Designing a minibinder for SarZ

A tyrosine stands out on one helix of SarZ, a helix-turn-helix transcriptional regulator from Bacillota, and the second helix of our 63-residue minibinder lies against it. Around it are histidines, glutamates and a loop carrying an arginine. All structures and binding outcomes described here come from computation, and none is measured.

Target sequence: MENREVLEKKSESISNYIRECSGIIHEKGHSIAEEYGLTYDQYHILLYLRHQTNPPSINTISEKFNRAQNTISEKISRLEEKNLVEKIDDKLDRRITRVIITEKGNQLIKTIRKERNVRIVYNALETMNEKEIDSLLSNLNKLYDNLKEGD

Starting binder: RPKTRKEQEKEIYLEAKRQLKAIAKDDSPEADALAERLHRIIFYLIYKYGPDGPFGADAALFA

Predicted complex (target, then binder):
Amino acid sequence: MENREVLEKKSESISNYIRECSGIIHEKGHSIAEEYGLTYDQYHILLYLRHQTNPPSINTISEKFNRAQNTISEKISRLEEKNLVEKIDDKLDRRITRVIITEKGNQLIKTIRKERNVRIVYNALETMNEKEIDSLLSNLNKLYDNLKEGD
Amino acid sequence: RPKTRKEQEKEIYLEAKRQLKAIAKDDSPEADALAERLHRIIFYLIYKYGPDGPFGADAALFA
Repeated sequence: MENREVLEKKSESISNYIRECSGIIHEKGHSIAEEYGLTYDQYHILLYLRHQTNPPSINTISEKFNRAQNTISEKISRLEEKNLVEKIDDKLDRRITRVIITEKGNQLIKTIRKERNVRIVYNALETMNEKEIDSLLSNLNKLYDNLKEGD
Repeated sequence: RPKTRKEQEKEIYLEAKRQLKAIAKDDSPEADALAERLHRIIFYLIYKYGPDGPFGADAALFA
């Protein structure tokens, strides 16, 4: 009885820490984007564009970000100046501007995410000794394997 | 009873979304700065809970 309740409390705590750590790691990714010359909004616009099957219009982006169209248009122009996106005319209505992420833009996001995953965790681990780090890594791997099996 | 952390964070998220919508047409630099602060709150919570959490529709856009 008490062992089951202890495990349930530990399970809740571990689940909460995994979630909170993920949020912190992702939020700190914006600081790394700033080192590459991206503003907060430019970074998130690039993330959004990477997931679009069809190039969204300026209006679509404006609606998704809850921002004025001329504000979004200026942010897109800054990204285009950096060769991170391209503006293309809609094939049916040339007054509509659509936005596509470039290969350079895609590679920049991949680089930022890789540095985020390595650097943020690396800095947090520096206060731990080798035994603590090895134990954490081993136990996280075991938890991952158990969750993946779905037993 | 006291609110759980998840319930408190949901209220924070909804208030941030409300304020963001209230300034959605404002193109002033002050509105843009406020929108960035509101997005920092929103994205932190989106990332914390992921696409399967209470903010999943927004989380998928920025994964």

At the outset, binder E36, H39, R40 and F43 gather around that tyrosine, target Y40. The turn between the binder's helices meets the target loop at N66 to A68, and its tail rests near target Y48. Mutations always refer to the binder, and each variant is compared with the parent sequence, the best design so far.

1. What does K6F/K10E/H39Q do? Prediction: affinity stays about the same. Binder positions 6 and 10, in the first helix, have no lasting target contact before or after. Binder H39 has a backbone hydrogen bond with target Y40 and lies against target F65 and R67, whereas glutamine bonds to the F65 backbone. A polar amide seems an adequate substitute for the ring.

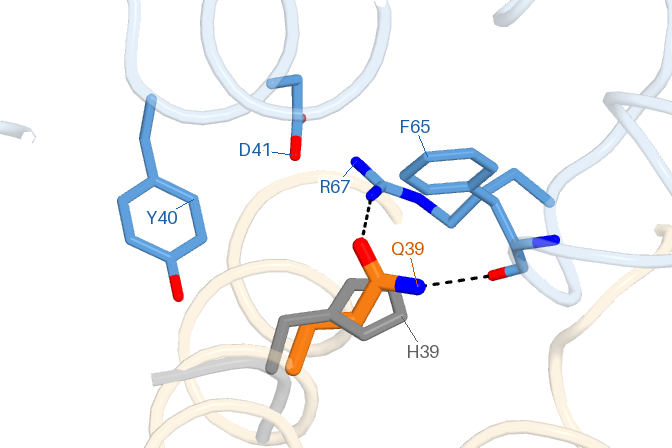
H39Q beside target Y40, D41, F65 and R67, with the old side chain gray, the new one orange and target residues blue. Each close-up shows one of several predicted models, with close polar atoms joined by dashes; some don't hold up in repeat predictions, and the text doesn't count them.

2. How does K25N/D32N/H39L fare? Prediction: it is expected to hurt. The model cannot place this variant reliably. In the parent, binder K25 only grazes target A68, but D32 forms salt bridges with target R67 and K75. Asparagine lacks that charge, and leucine at 39 cannot make side-chain hydrogen bonds, so either could contribute.

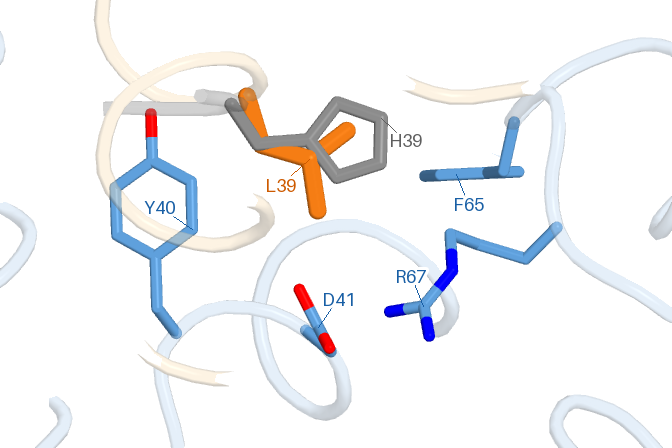
H39L with target Y40, D41, F65 and R67.

3. What about K21G/H39Y/F43W? Prediction: affinity falls. No dependable pose emerges. Binder H39 and F43 both meet target Y40 in the parent, and enlarging both rings may crowd that surface. Binder K21 hardly reaches target N66, though glycine there could loosen the first helix.

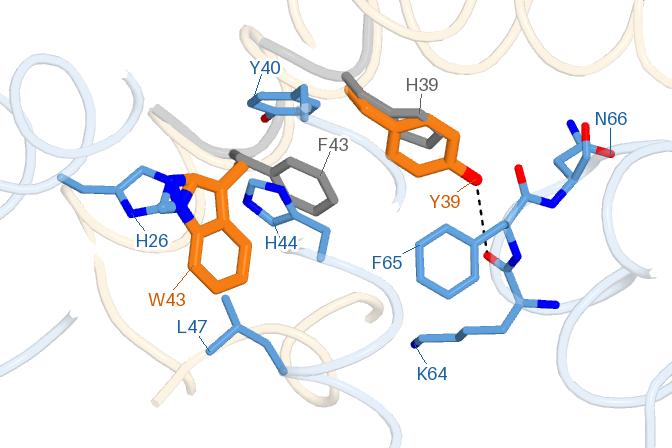
H39Y and F43W near target Y40, H44 and F65.

4. Does L20Y/R40A change binding? Prediction: the pair is expected to hurt. Binder L20 rests on target N66, while binder R40 lies along target Y40 and forms a salt bridge with E27. The variant's position is uncertain, but alanine is too short for either role of the arginine, and tyrosine may be bulky for position 20.

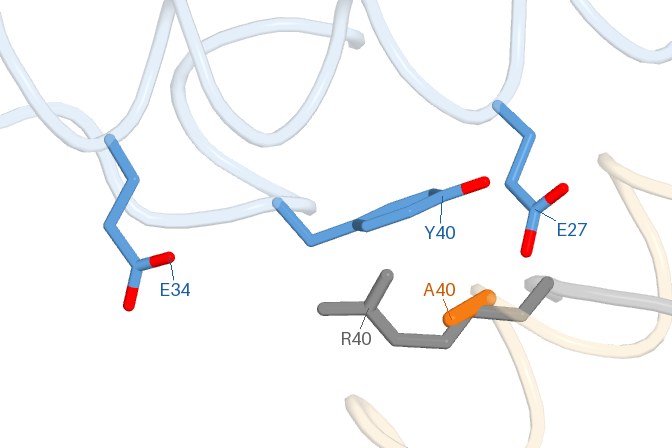
R40A with target E27, E34 and Y40.

5. What comes of E36M/L61S? Prediction: affinity hardly moves. Methionine at binder position 36 leans on target Y40 as glutamate does. In the tail, serine keeps leucine's contact with target Y48 and hydrogen-bonds to K64 instead of resting on it. Binder D58 gains a salt bridge with target K64, while binder H39 and Y47 lose hydrogen bonds, so gains and losses may cancel.

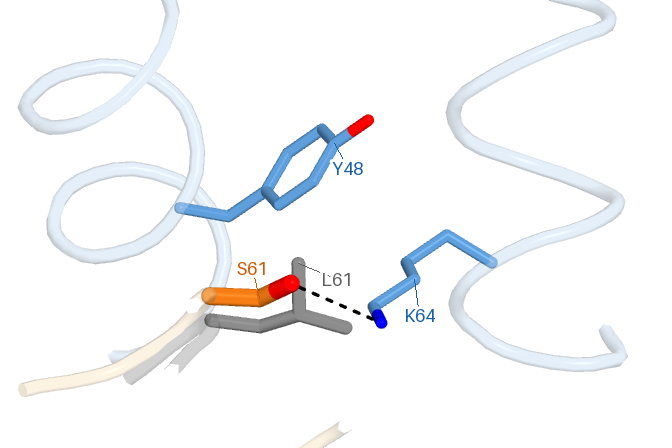
L61S beside target Y48 and K64.

6. How does D32E/H39Q/Y44F compare? Prediction: binding is essentially unchanged. Glutamate at binder position 32 preserves the salt bridges with target R67 and K75, and binder Q39 again bonds to the target F65 backbone. Phenylalanine covers target G23 just as tyrosine does, suggesting that the hydroxyl at binder position 44 adds little.

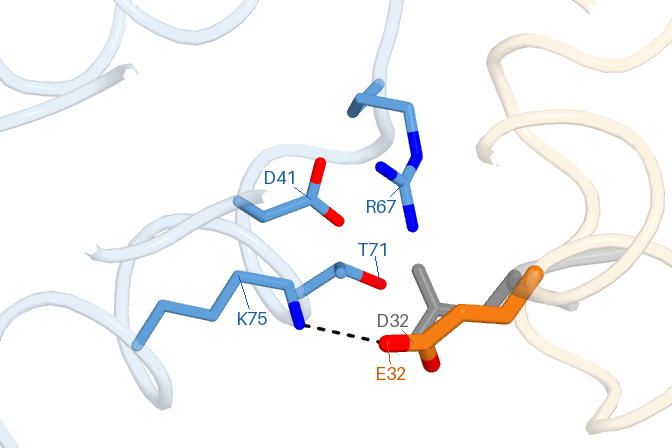
D32E among target D41, R67, T71 and K75.

7. What does Q8L/Y44H do? Prediction: it is expected to help. Binder position 8 stays clear of the target. At binder position 44, tyrosine's contact with target G23 gives way to a histidine that touches and hydrogen-bonds to target E27. Binder Y47 also settles against E27, while H39 loses its backbone bond with target Y40. Pairing a donor with the glutamate is the likelier source of the gain, although Q8L is not tested separately. Both mutations enter the parent sequence.

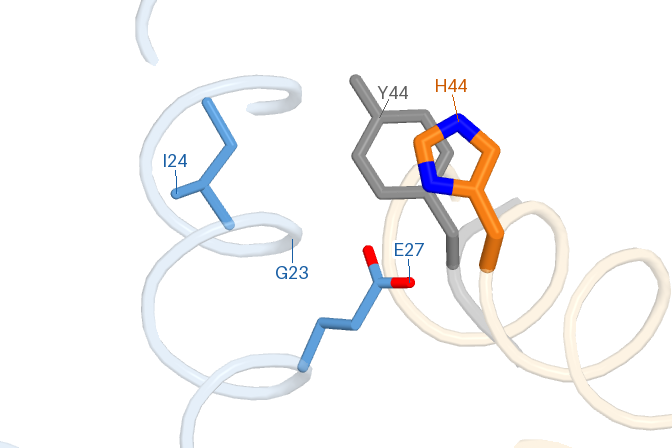
Y44H with target G23, I24 and E27.

8. What happens with R40S/Y47H/F62N? Prediction: affinity falls sharply. In the parent, binder R40 lies on target Y40, binder Y47 spans target G23, H26 and E27 and bonds to target H44, and binder F62 nestles among target H44, L47, Y48 and F65. The variant has no trustworthy pose, and shrinking all three side chains probably removes much of the packing.

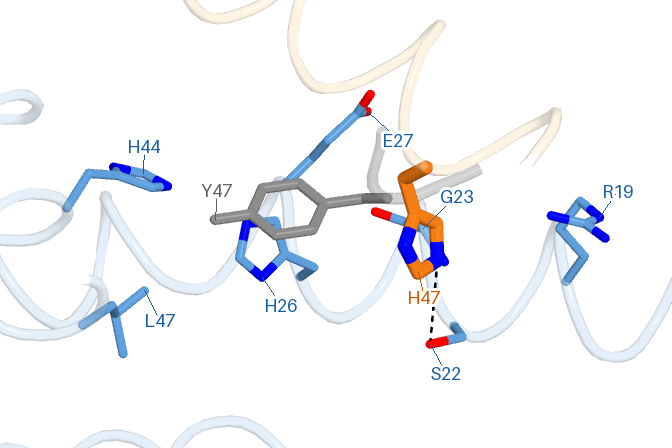
Y47H near target G23, H26, E27 and H44.

9. And D32V/Y47H? Prediction: this combination is expected to hurt. Its placement is unresolved. Valine cannot replace binder D32's salt bridges with target R67 and K75, and histidine may be too short to reach target H44 as binder Y47 does.

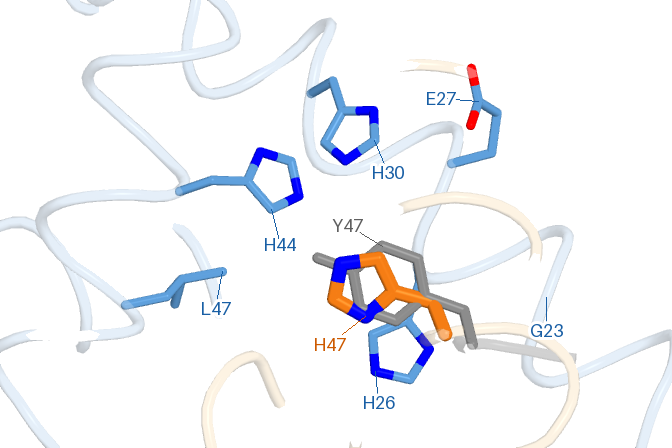
Y47H with target G23, H26, E27, H30, H44 and L47.

10. What does D32Q/F43Y/H44Q bring? Prediction: a large drop in affinity. Binder position 32 loses its charge, F43 gains a hydroxyl where it meets target Y40 and H44, and the histidine paired with target E27 is replaced. Glutamine can also donate a hydrogen bond, but without a reliable pose we cannot tell whether it does, or which mutation costs most.

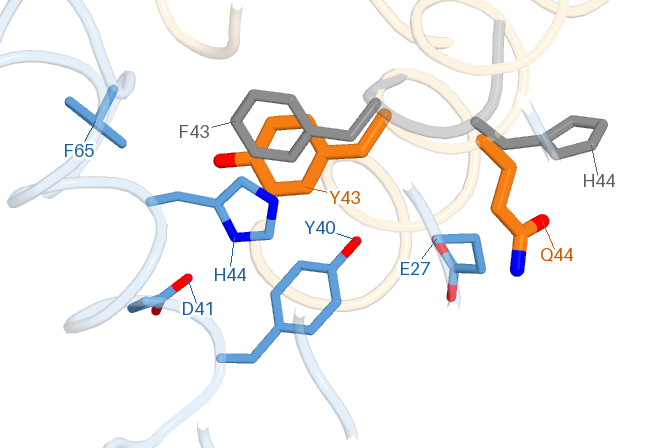
F43Y and H44Q near target E27, Y40 and H44.

11. How does E36R/F43Y/F62L fare? Prediction: it is expected to hurt badly. Binder E36 sits on target Y40 near the like-charged D41, so arginine looks chemically reasonable. However, the variant also adds a hydroxyl to binder F43 and removes the F62 ring from beside target H44, Y48 and F65. No clear pose results, and disturbed aromatic packing is one possible cause.

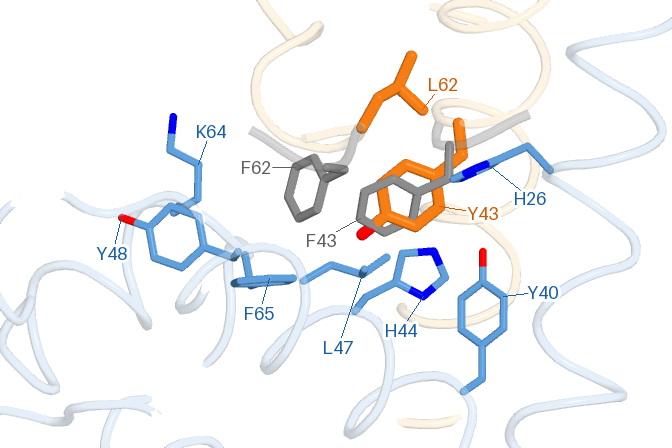
F62L and F43Y near target Y40, H44, L47, Y48 and F65.

12. What about K48G/F62V? Prediction: affinity falls steeply. The binder finds no well-defined position. In this parent, binder K48 only brushes target R19, E20 and G23, but glycine could weaken its helix. Valine would cover much less of the target patch around L47 and Y48 than binder F62 does.

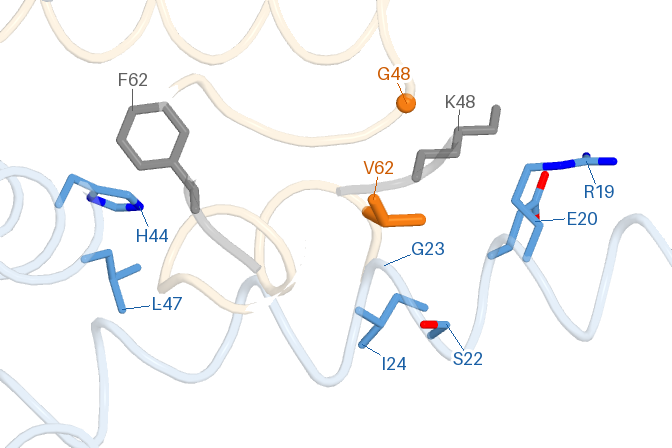
F62V and K48G laid onto the parent's pose, near target R19, E20, G23, H44 and L47.

13. Does Y47Q/K48D/A60Y change binding? Prediction: it is expected to hurt considerably. The pose is uncertain here too. Glutamine removes the binder ring lying across target G23, H26 and E27, and aspartate brings a negative charge near target E20. Binder A60 scarcely meets target H51, and there may be no room for tyrosine.

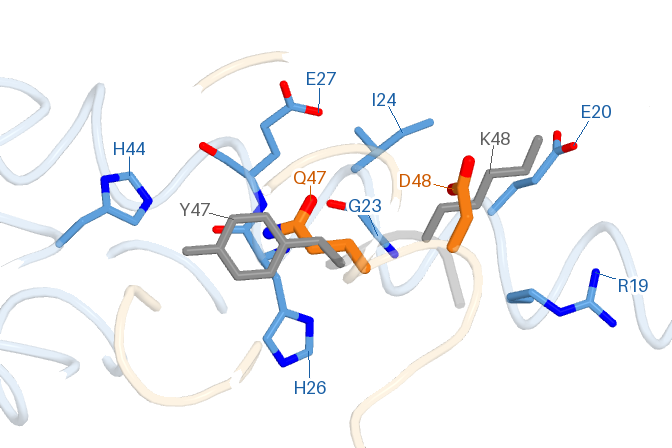
Y47Q and K48D laid onto the parent's pose, near target E20, G23, H26, E27 and H44.

14. What comes of D27S/R40K/I46Q? Prediction: affinity rises sharply. Binder D27, in the turn, hydrogen-bonds to target N70, whereas serine only skims A68, N70 and T71. Lysine keeps arginine's contact with target Y40, and binder position 46 has no lasting target contact either way. Elsewhere, binder H39 trades its bond to the target F65 backbone for one to N66, E36 meets target D41, and F62 leaves target H44 and Y48. The mutated residues' own contacts do not explain the gain, which may reflect a reseating of the binder. All three join the parent sequence.

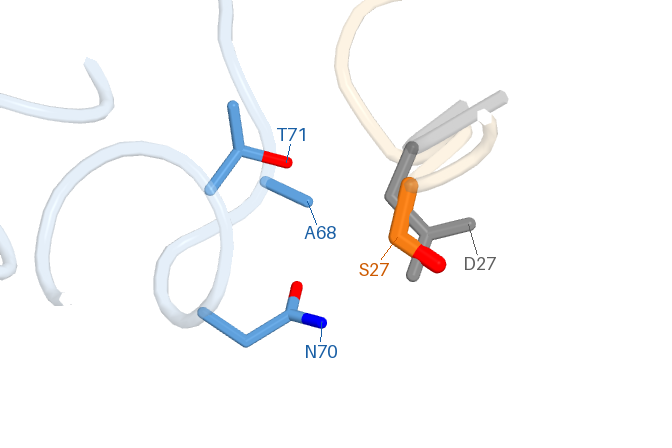
D27S beside target A68, N70 and T71.

15. How does A24Q/A63D compare? Prediction: affinity is far lower. Glutamine keeps binder A24's contact with target N66 and its backbone bond to A68. The binder's terminal alanine makes only glancing contacts, while aspartate gains a salt bridge with target R50 and a backbone bond with R113. Binder I23 and D26 gain backbone bonds with target R67, but H39 loses its bonds to N66 and R67 and returns to the F65 backbone. These exchanges do not clearly account for such a large loss.

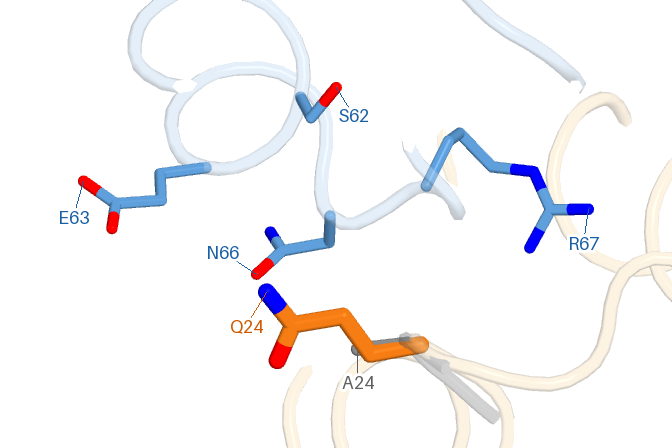
A24Q with target S62, E63, N66 and R67.

16. What does K6Q/K21E/R37K do? Prediction: affinity holds about level. Binder positions 6 and 37 stay away from the target, and the new E21 just reaches target N66. Binder H39 loses its contacts with N66 and Y47 leaves target G23, which suggests that neither contact is essential.

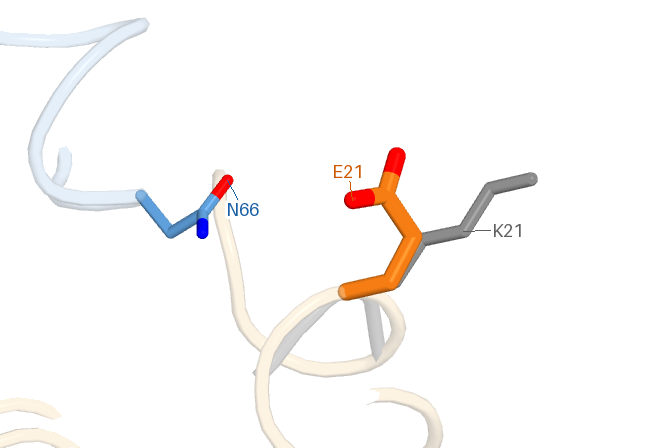
K21E beside target N66.

17. What happens with D32N/Y47F? Prediction: it is expected to hurt substantially. No reliable pose is found. Both mutations nearly preserve shape, but one removes the charge facing target R67 and K75, and the other removes the hydroxyl able to bond to target H44. Polar chemistry probably matters at one or both positions.

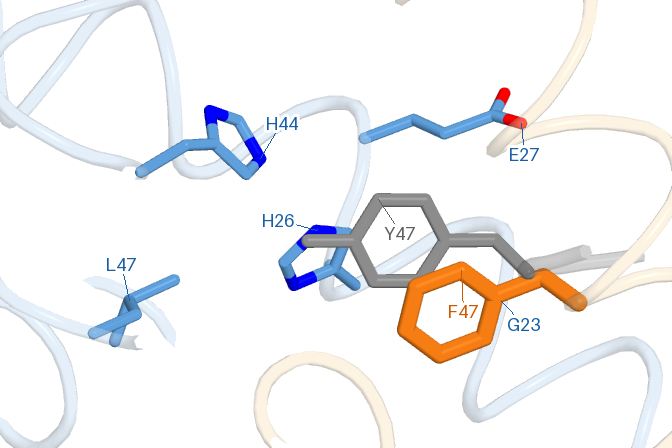
Y47F with target G23, H26, E27, H44 and L47.

18. How does L20K/H44Y/Y47F fare? Prediction: affinity drops markedly. Lysine replaces the binder leucine resting on target N66, tyrosine replaces the histidine bonded to target E27, and binder position 47 loses its hydroxyl. The pose is unresolved, but giving up neighboring hydrogen bonds could plausibly loosen the second helix's hold. The parent sequence stays.

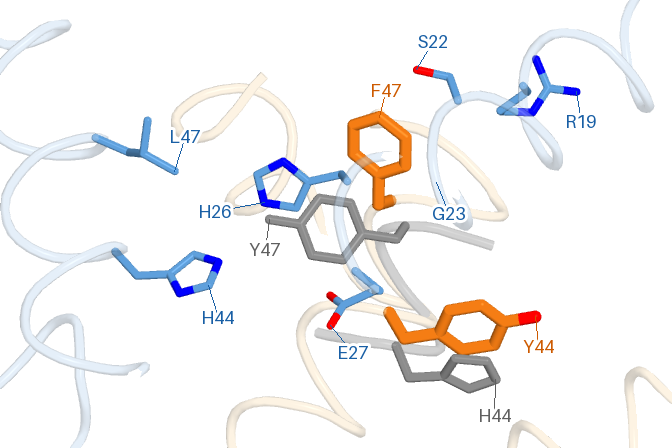
Y47F and H44Y near target G23, H26, E27 and H44.

The best design is variant 14, carrying Q8L/D27S/R40K/Y44H/I46Q. Its predicted affinity is far above the starting binder's, and its interface is modelled with confidence.

Final binder: RPKTRKELEKEIYLEAKRQLKAIAKDSSPEADALAERLHKIIFHLQYKYGPDGPFGADAALFA

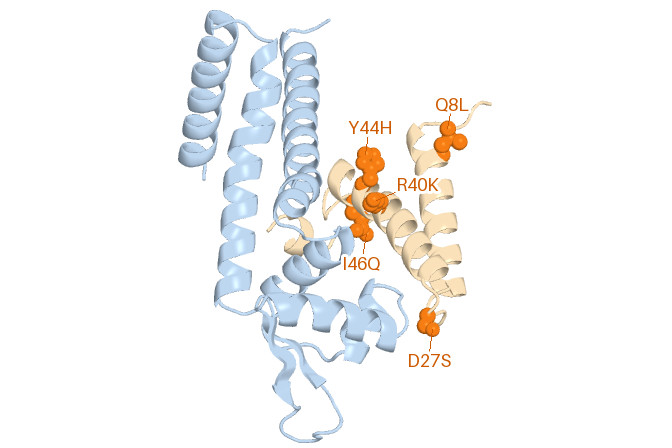
The final complex, with the target pale blue, the binder pale orange and side chains that differ from the start as orange spheres.

What does SarZ want from a binder? The predictions favor an interface carried by the second helix, though every variant combines mutations, so each preference is an inference. Binder position 32 suits an acid, aspartate or glutamate, facing target R67 and K75. Against target Y40, the favored residues are phenylalanine at 43 and a long side chain such as lysine at 40, with glutamate or methionine at 36. Position 39 suits a polar residue, with glutamine tolerated in place of histidine in the starting design. Histidine at binder position 44 pairs with target E27, and tyrosine at 47 lies on target H26 while bonding to target H44.

Outside that helix, the predictions favor keeping binder L20 and A24 against the target loop, along with F62, which ends up against target H26. Serine at 27 and glutamine at 46 belong to the best combination, with no clear contact to explain why. They argue against neutralizing position 32, replacing F43 or Y47 even with close relatives, and shrinking F62, since every variant that includes one of those changes has lower predicted affinity.